User: The target is a 4,5-dioxygenase from Pseudomonadota.

Target sequence: MIPADPARRSGESPAVESWHAHVYFDAATRDAAWALRERIVATFGAAMQMGRFHERPVGPHPRWSYQVAFKPEEFARIATWLALHHDGLDVFLHPNTGDALTDHRDRAIWIGRSHVLDLAVLGG

Starting antibody Fv, numbered sequentially along each chain: VH: QVQLVQSGAEVKKPGASVKVSCKASGYTFTNYYINWMRQAPGQGLEWMGWIDPFVAKTKYADKFQGRVTFTLDTSISTAYMELSRLRSDDTAVYYCARYHHEEYLVDYWGQGTLVTVSS VL: DVVMTQSPLSLPVTLGQPASISCRSSQSLLLSNGDNLLHWYLQKPGQSPQLLIYKASNRASGVPDRFSGSGSGTDFTLKISRVEAEDVGVYYCMQTFKQPHTFGQGTKLEIK

Predicted starting complex, target first:
Amino acid sequence: MIPADPARRSGESPAVESWHAHVYFDAATRDAAWALRERIVATFGAAMQMGRFHERPVGPHPRWSYQVAFKPEEFARIATWLALHHDGLDVFLHPNTGDALTDHRDRAIWIGRSHVLDLAVLGG
Amino acid sequence: QVQLVQSGAEVKKPGASVKVSCKASGYTFTNYYINWMRQAPGQGLEWMGWIDPFVAKTKYADKFQGRVTFTLDTSISTAYMELSRLRSDDTAVYYCARYHHEEYLVDYWGQGTLVTVSS
Amino acid sequence: DVVMTQSPLSLPVTLGQPASISCRSSQSLLLSNGDNLLHWYLQKPGQSPQLLIYKASNRASGVPDRFSGSGSGTDFTLKISRVEAEDVGVYYCMQTFKQPHTFGQGTKLEIK
Repeated sequence: MIPADPARRSGESPAVESWHAHVYFDAATRDAAWALRERIVATFGAAMQMGRFHERPVGPHPRWSYQVAFKPEEFARIATWLALHHDGLDVFLHPNTGDALTDHRDRAIWIGRSHVLDLAVLGG
Repeated sequence: QVQLVQSGAEVKKPGASVKVSCKASGYTFTNYYINWMRQAPGQGLEWMGWIDPFVAKTKYADKFQGRVTFTLDTSISTAYMELSRLRSDDTAVYYCARYHHEEYLVDYWGQGTLVTVSS
Repeated sequence: DVVMTQSPLSLPVTLGQPASISCRSSQSLLLSNGDNLLHWYLQKPGQSPQLLIYKASNRASGVPDRFSGSGSGTDFTLKISRVEAEDVGVYYCMQTFKQPHTFGQGTKLEIK
């Protein structure tokens, strides 16, 4: 049996190099999403990297979104804060291990409702 | 205002290595990937891979796997491409370019670095 | 790998006349969000490539409106409504839907 993940072929778990949290919103929740974005920046500062505020679906994401990137040592603090303060917005978290398809499909964590991703762009 | 400035031309012998630098300015370096491409004389463009400056993660095109290494010095907003075990068919202009990974878009290119491999 | 096929490969044009370049991909480049991950670049003589059109139909900042892009899925077209002397160079299409990212062979535009 050939594992789908190279790290699984060797019997080792892949290293998590970073995490992304995608805050999902739409036109009706735009102002709430922006306010949350400002709170994330104020709370975490240099502990994360804030992405652009997309007022349209980009990449695999079916909703408007912005990305919060952080290193694994920040996961407990940032994920806990998002769980408590997401203000009703859905948040998609995934690790980055080098296998984007598996990371988005099989390793997703959802705060709030889950959504269906466009995985076609992740196969490369 | 976005600018990618590459190191100067290099002449190398077969079997040697070359390291090309790419200094970025006019944007937050860690927010965008750096793509590397090359163009042999009179030929088209070929993608070599990318590096994510936030975590130094790399992706290499299969053709170059085992011979190319991308590295960074984020303190000076600079990316590097090193190609080893050079062959005469590695003679090309090498480009760095800014890659917006969320938009899947290469938007700004460096001026190119000619690497000539001859005996 | 996604194969990108351009035509024509050589395009002599009279100044002031229109020009059209075709790019076809071996698979669809269309995402469910409506984006086509197909981009056009111009490499002028002695220069690096510069972005003209992104996501099939969007002009990059500073690109004159005589350039337009159209198409979706597998078939794409770059048009120049009135060719000027500064438009000389090699035009490339590029897909970023799958890695390795791939380019068309290039179309060399020359003034007759």

Model: All structures and binding changes here are computational predictions, not experimental observations.

User: Heavy-chain E102 hydrogen-bonds to target H54 and rests against H54 and Q67. What does E102R do?

Model: It is predicted to impair binding severely, and the antibody can no longer be placed reliably. The likely problem is a positive charge near target R52 and R56.

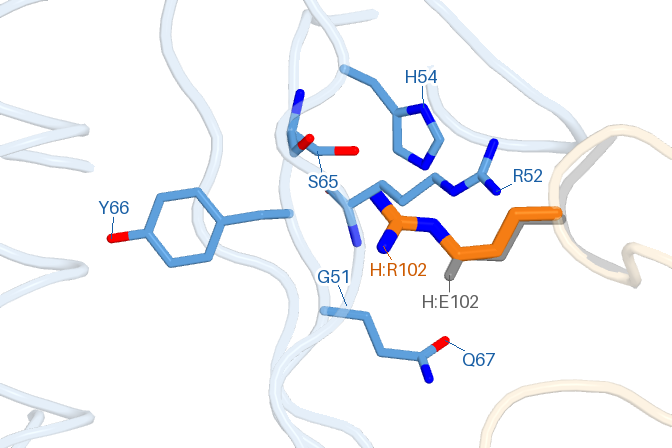
Heavy-chain E102R is overlaid on the template's pose near target R52, H54 and Q67, with the old side chain gray, the new one orange and target residues blue. Here and below, any dashes link polar atoms that lie close in one sampled model; some don't hold up in repeat predictions, and the text doesn't count them.

User: What about light-chain F97G? The phenylalanine lies against target A120.

Model: This candidate comes out far behind in the prediction, with no dependable binding geometry. Removing the ring probably sacrifices a hydrophobic contact, and glycine may also loosen CDR-L3.

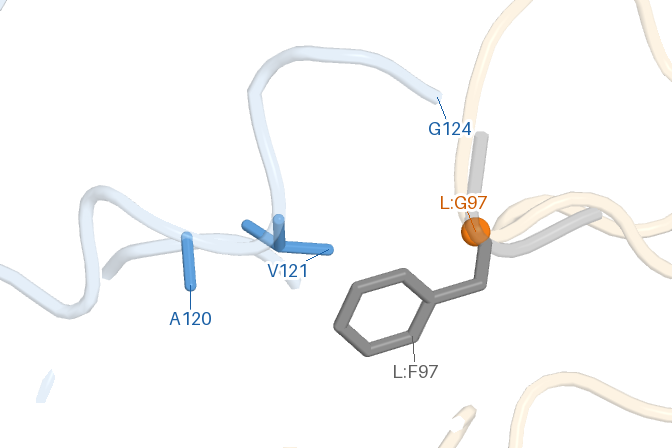
Light-chain F97G is shown with target A120, V121 and G124.

User: Heavy-chain K57, in CDR-H2, leans on target E17. How does K57S fare?

Model: It is predicted to improve binding greatly and becomes the template for further substitutions. Serine only grazes E17. Heavy-chain F54 and E103 gain packing with target M48 and H54 respectively, while heavy-chain N31 loses its hydrogen bond to target Q49. A shorter side chain may let the loops settle better, outweighing lysine's attraction to glutamate.

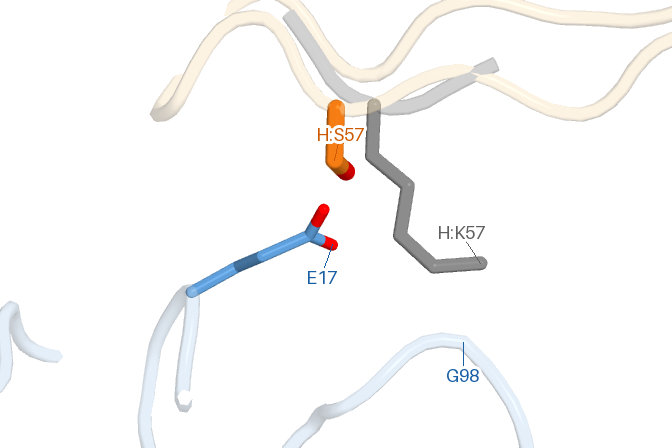
Heavy-chain K57S is shown with target E17 and G98.

User: Light-chain L31 sits against target G59 and V121. What happens with L31N?

Model: It is predicted to destabilize the complex badly, leaving its arrangement uncertain. Asparagine is near leucine in size, but its polar amide presumably suits this nonpolar patch poorly.

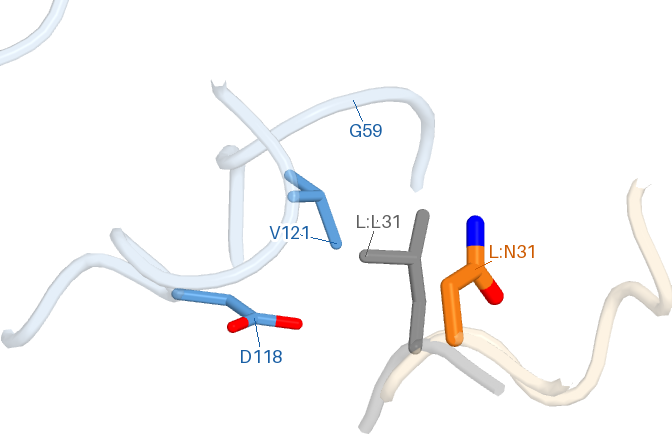
Light-chain L31N appears beside target G59, D118 and V121.

User: And heavy-chain E103M? The glutamate forms a salt bridge with target R56, and both packs against and hydrogen-bonds to target H54.

Model: It is far inferior by the score, and no trustworthy pose emerges. Methionine offers packing but no charge, so losing the polar interactions is the probable cause.

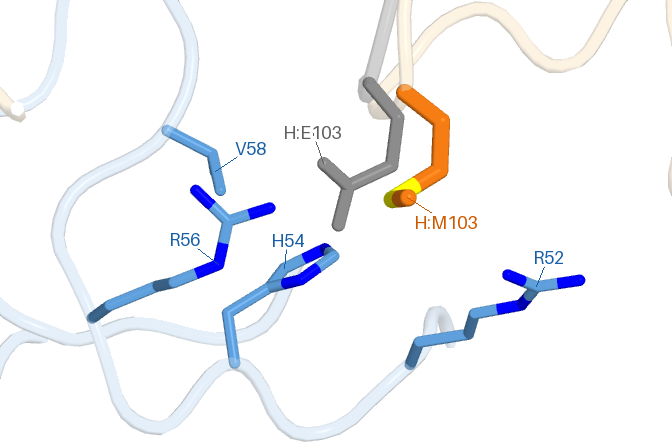
Heavy-chain E103M is drawn with target R52, H54, R56 and V58.

User: What about heavy-chain S57Y/Y104F? S57 just brushes target E17, and Y104 covers target G59 and V121.

Model: The pair is predicted to be deleterious. Y57 reaches target E17, N96 and G98, hydrogen-bonding to the G98 backbone, and F104 keeps the old packing. However, heavy-chain F54 loses target F70, and heavy-chain E103 loses its hydrogen bond to target H54. Bulk at 57 may buy new contacts at the expense of better ones, though the two substitutions cannot be separated.

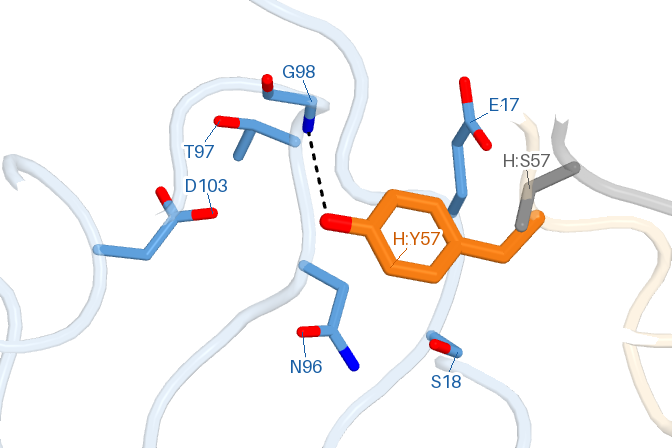
Heavy-chain S57Y is shown with target E17, N96 and G98.

User: Heavy-chain H100 lies against target R52 and hydrogen-bonds to it. What does H100D do?

Model: It is predicted to be beneficial and joins K57S in the template. D100 forms a salt bridge with R52, which also gains hydrogen bonds with heavy-chain N31 and E102 while losing one with heavy-chain Y32. Heavy-chain R98 no longer sits close to R52. Better charge pairing around this target arginine likely explains the gain.

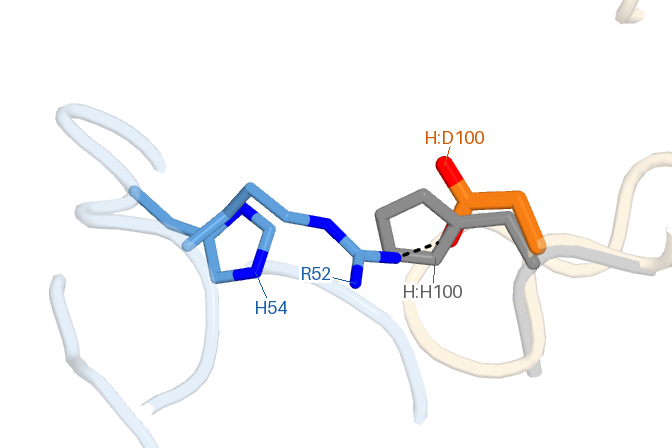
Heavy-chain H100D appears with target R52 and H54.

User: How about heavy-chain E103P/light-chain L31V? E103 touches target H54 and pairs with target R56, while L31 contacts target G59 and V121.

Model: This candidate is predicted to impair binding sharply, and its placement is unresolved. Proline removes the charge and may distort CDR-H3, while valine has less reach than leucine. Either or both could be responsible.

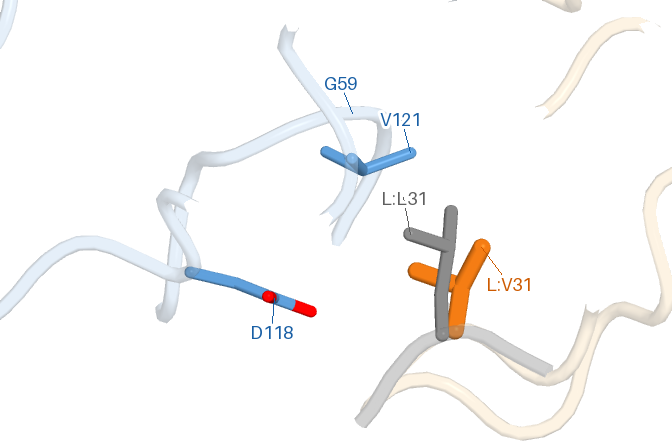
Light-chain L31V is drawn with target G59, D118 and V121.

User: Heavy-chain T30 makes only marginal contact with target Q49. What comes of T30E?

Model: It is predicted to be neutral, so the template keeps threonine. E30 hydrogen-bonds to Q49 through its own backbone, which needs no particular side chain. The added carboxylate appears to find no partner.

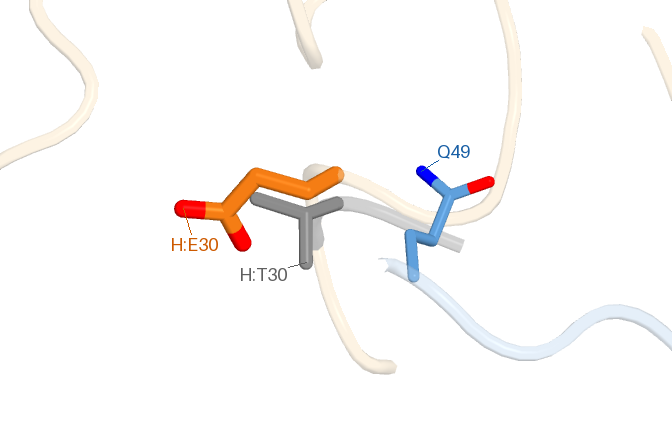
Heavy-chain T30E is shown beside target Q49.

User: What does heavy-chain Y104L do, where the ring meets target G59 and V121?

Model: It comes out about level in the prediction and is not carried forward. Leucine only skims both residues, suggesting that close aromatic packing here is dispensable.

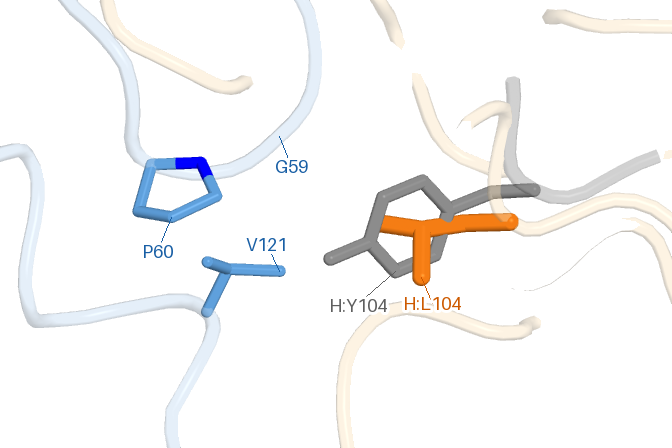
Heavy-chain Y104L appears with target G59, P60 and V121.

User: And heavy-chain K59N? The lysine lightly touches target G98 and G124.

Model: Predicted binding is essentially unchanged, and the template stays. Asparagine makes no persistent target contact, so those glancing interactions probably contribute little.

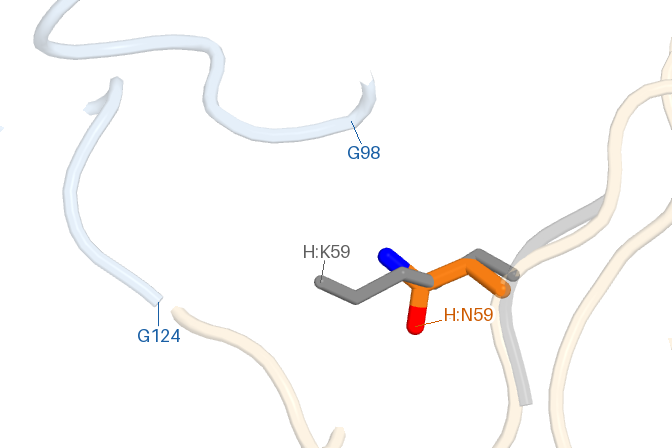
Heavy-chain K59N is drawn with target G98 and G124.

User: Heavy-chain H101 grazes target R52 and Q67, and heavy-chain Y104 rests on target G59 and V121. How does H101Y/Y104R fare?

Model: It is predicted to be strongly deleterious. Y101 has no lasting target contact, while R104 hydrogen-bonds to the target V121 backbone and touches G124. Light-chain Q99 gains hydrogen bonds to the target's C-terminal residues, but heavy-chain N31 and Y32 lose contacts with target R52, and heavy-chain F54 loses target M48. That looks like a poor exchange, though neither substitution can be blamed alone.

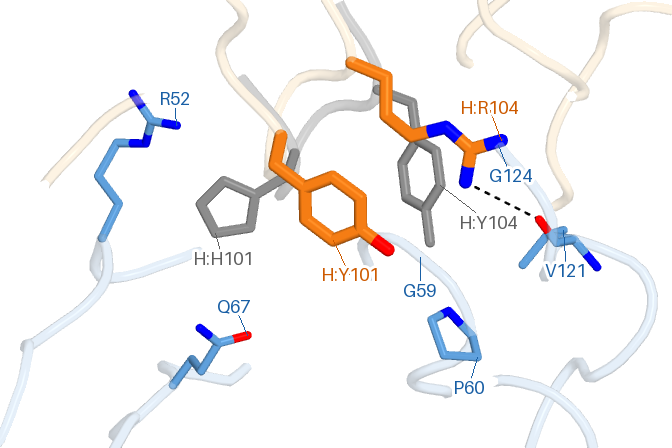
Heavy-chain H101Y/Y104R is shown with target R52, G59, Q67, V121 and G124.

User: What about light-chain L31N/A56M? L31 contacts target G59 and V121, whereas A56 has no consistent target partner.

Model: The candidate comes out far behind in the prediction, without a reliable pose. L31N alone does the same on an earlier template, so it probably suffices here, and A56M shows no sign of compensating.

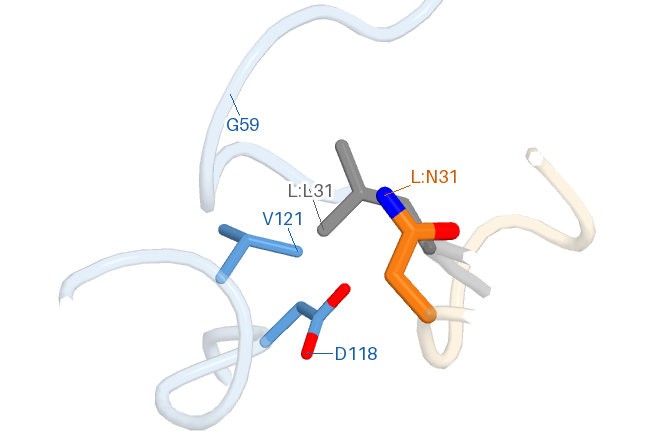
Light-chain L31N is drawn with target G59, D118 and V121.

User: In the current template, heavy-chain N31 hydrogen-bonds to target Q49 and, through its backbone, to target R52. Heavy-chain S57 now rests against target E17. What does N31G/S57V do?

Model: The pair is predicted to stabilize the complex and becomes the template. G31 keeps the backbone bond to R52, and V57 keeps the packing with E17. Heavy-chain T30 takes over hydrogen-bonding to Q49, and heavy-chain E102 gains contact with target G51. Glycine may let CDR-H1 adjust while valine packs compactly, but their separate contributions are unknown.

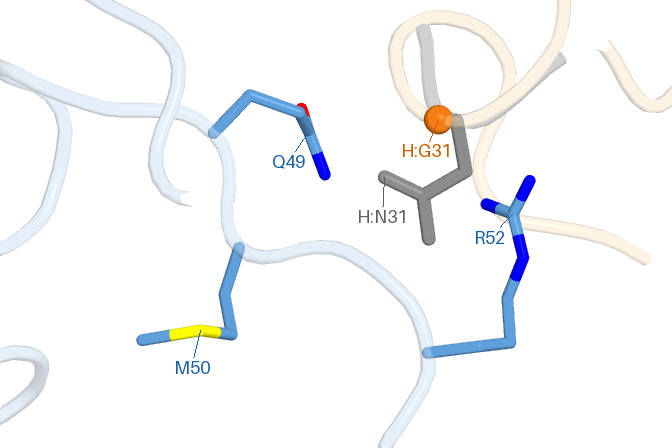
Heavy-chain N31G appears with target Q49, M50 and R52.

User: Which design is best overall?

Model: The one carrying heavy-chain N31G/K57V/H100D, with the light chain unchanged. It comes out far ahead of the start in the prediction, and its interface is modelled with confidence.

Its sequence: VH: QVQLVQSGAEVKKPGASVKVSCKASGYTFTGYYINWMRQAPGQGLEWMGWIDPFVAVTKYADKFQGRVTFTLDTSISTAYMELSRLRSDDTAVYYCARYDHEEYLVDYWGQGTLVTVSS VL: DVVMTQSPLSLPVTLGQPASISCRSSQSLLLSNGDNLLHWYLQKPGQSPQLLIYKASNRASGVPDRFSGSGSGTDFTLKISRVEAEDVGVYYCMQTFKQPHTFGQGTKLEIK

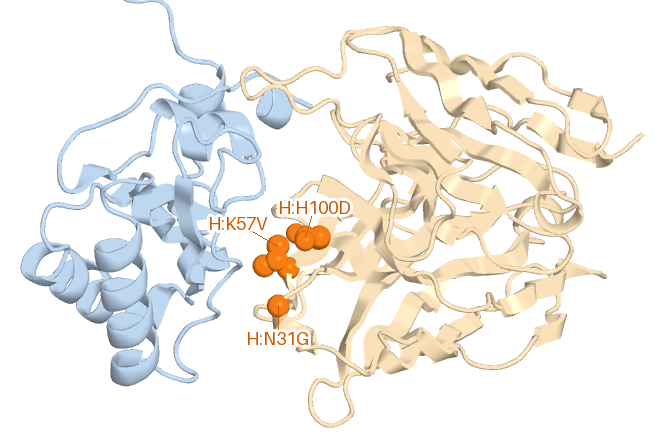
The whole final complex is shown with the target pale blue, the binder pale orange and the side chains that differ from the start as orange spheres.

User: What does this target want from a binder?

Model: The predictions favor an acidic CDR-H3 facing the target loop that bears R52, H54 and R56. Heavy-chain D100 and E102 pair with R52, heavy-chain E103 pairs with R56, and both glutamates hydrogen-bond to H54. They also favor hydrophobic side chains at light-chain L31 and F97, covering target G59, A120 and V121.

A compact residue such as serine or valine appears to suit heavy-chain 57. Nearby, heavy-chain F54 lies across target M48, Q49, A69 and F70, although no candidate tests it. There is some latitude at heavy-chain 30, 59 and 104, which accept glutamate, asparagine and leucine respectively.

The predictions argue against reversing the charge at heavy-chain 102, removing it at heavy-chain 103, putting a polar amide at light-chain 31 or stripping the ring from light-chain 97. Long or bulky residues at heavy-chain 57 also look unfavorable, as do extra peripheral contacts gained at the expense of those with target R52 and H54.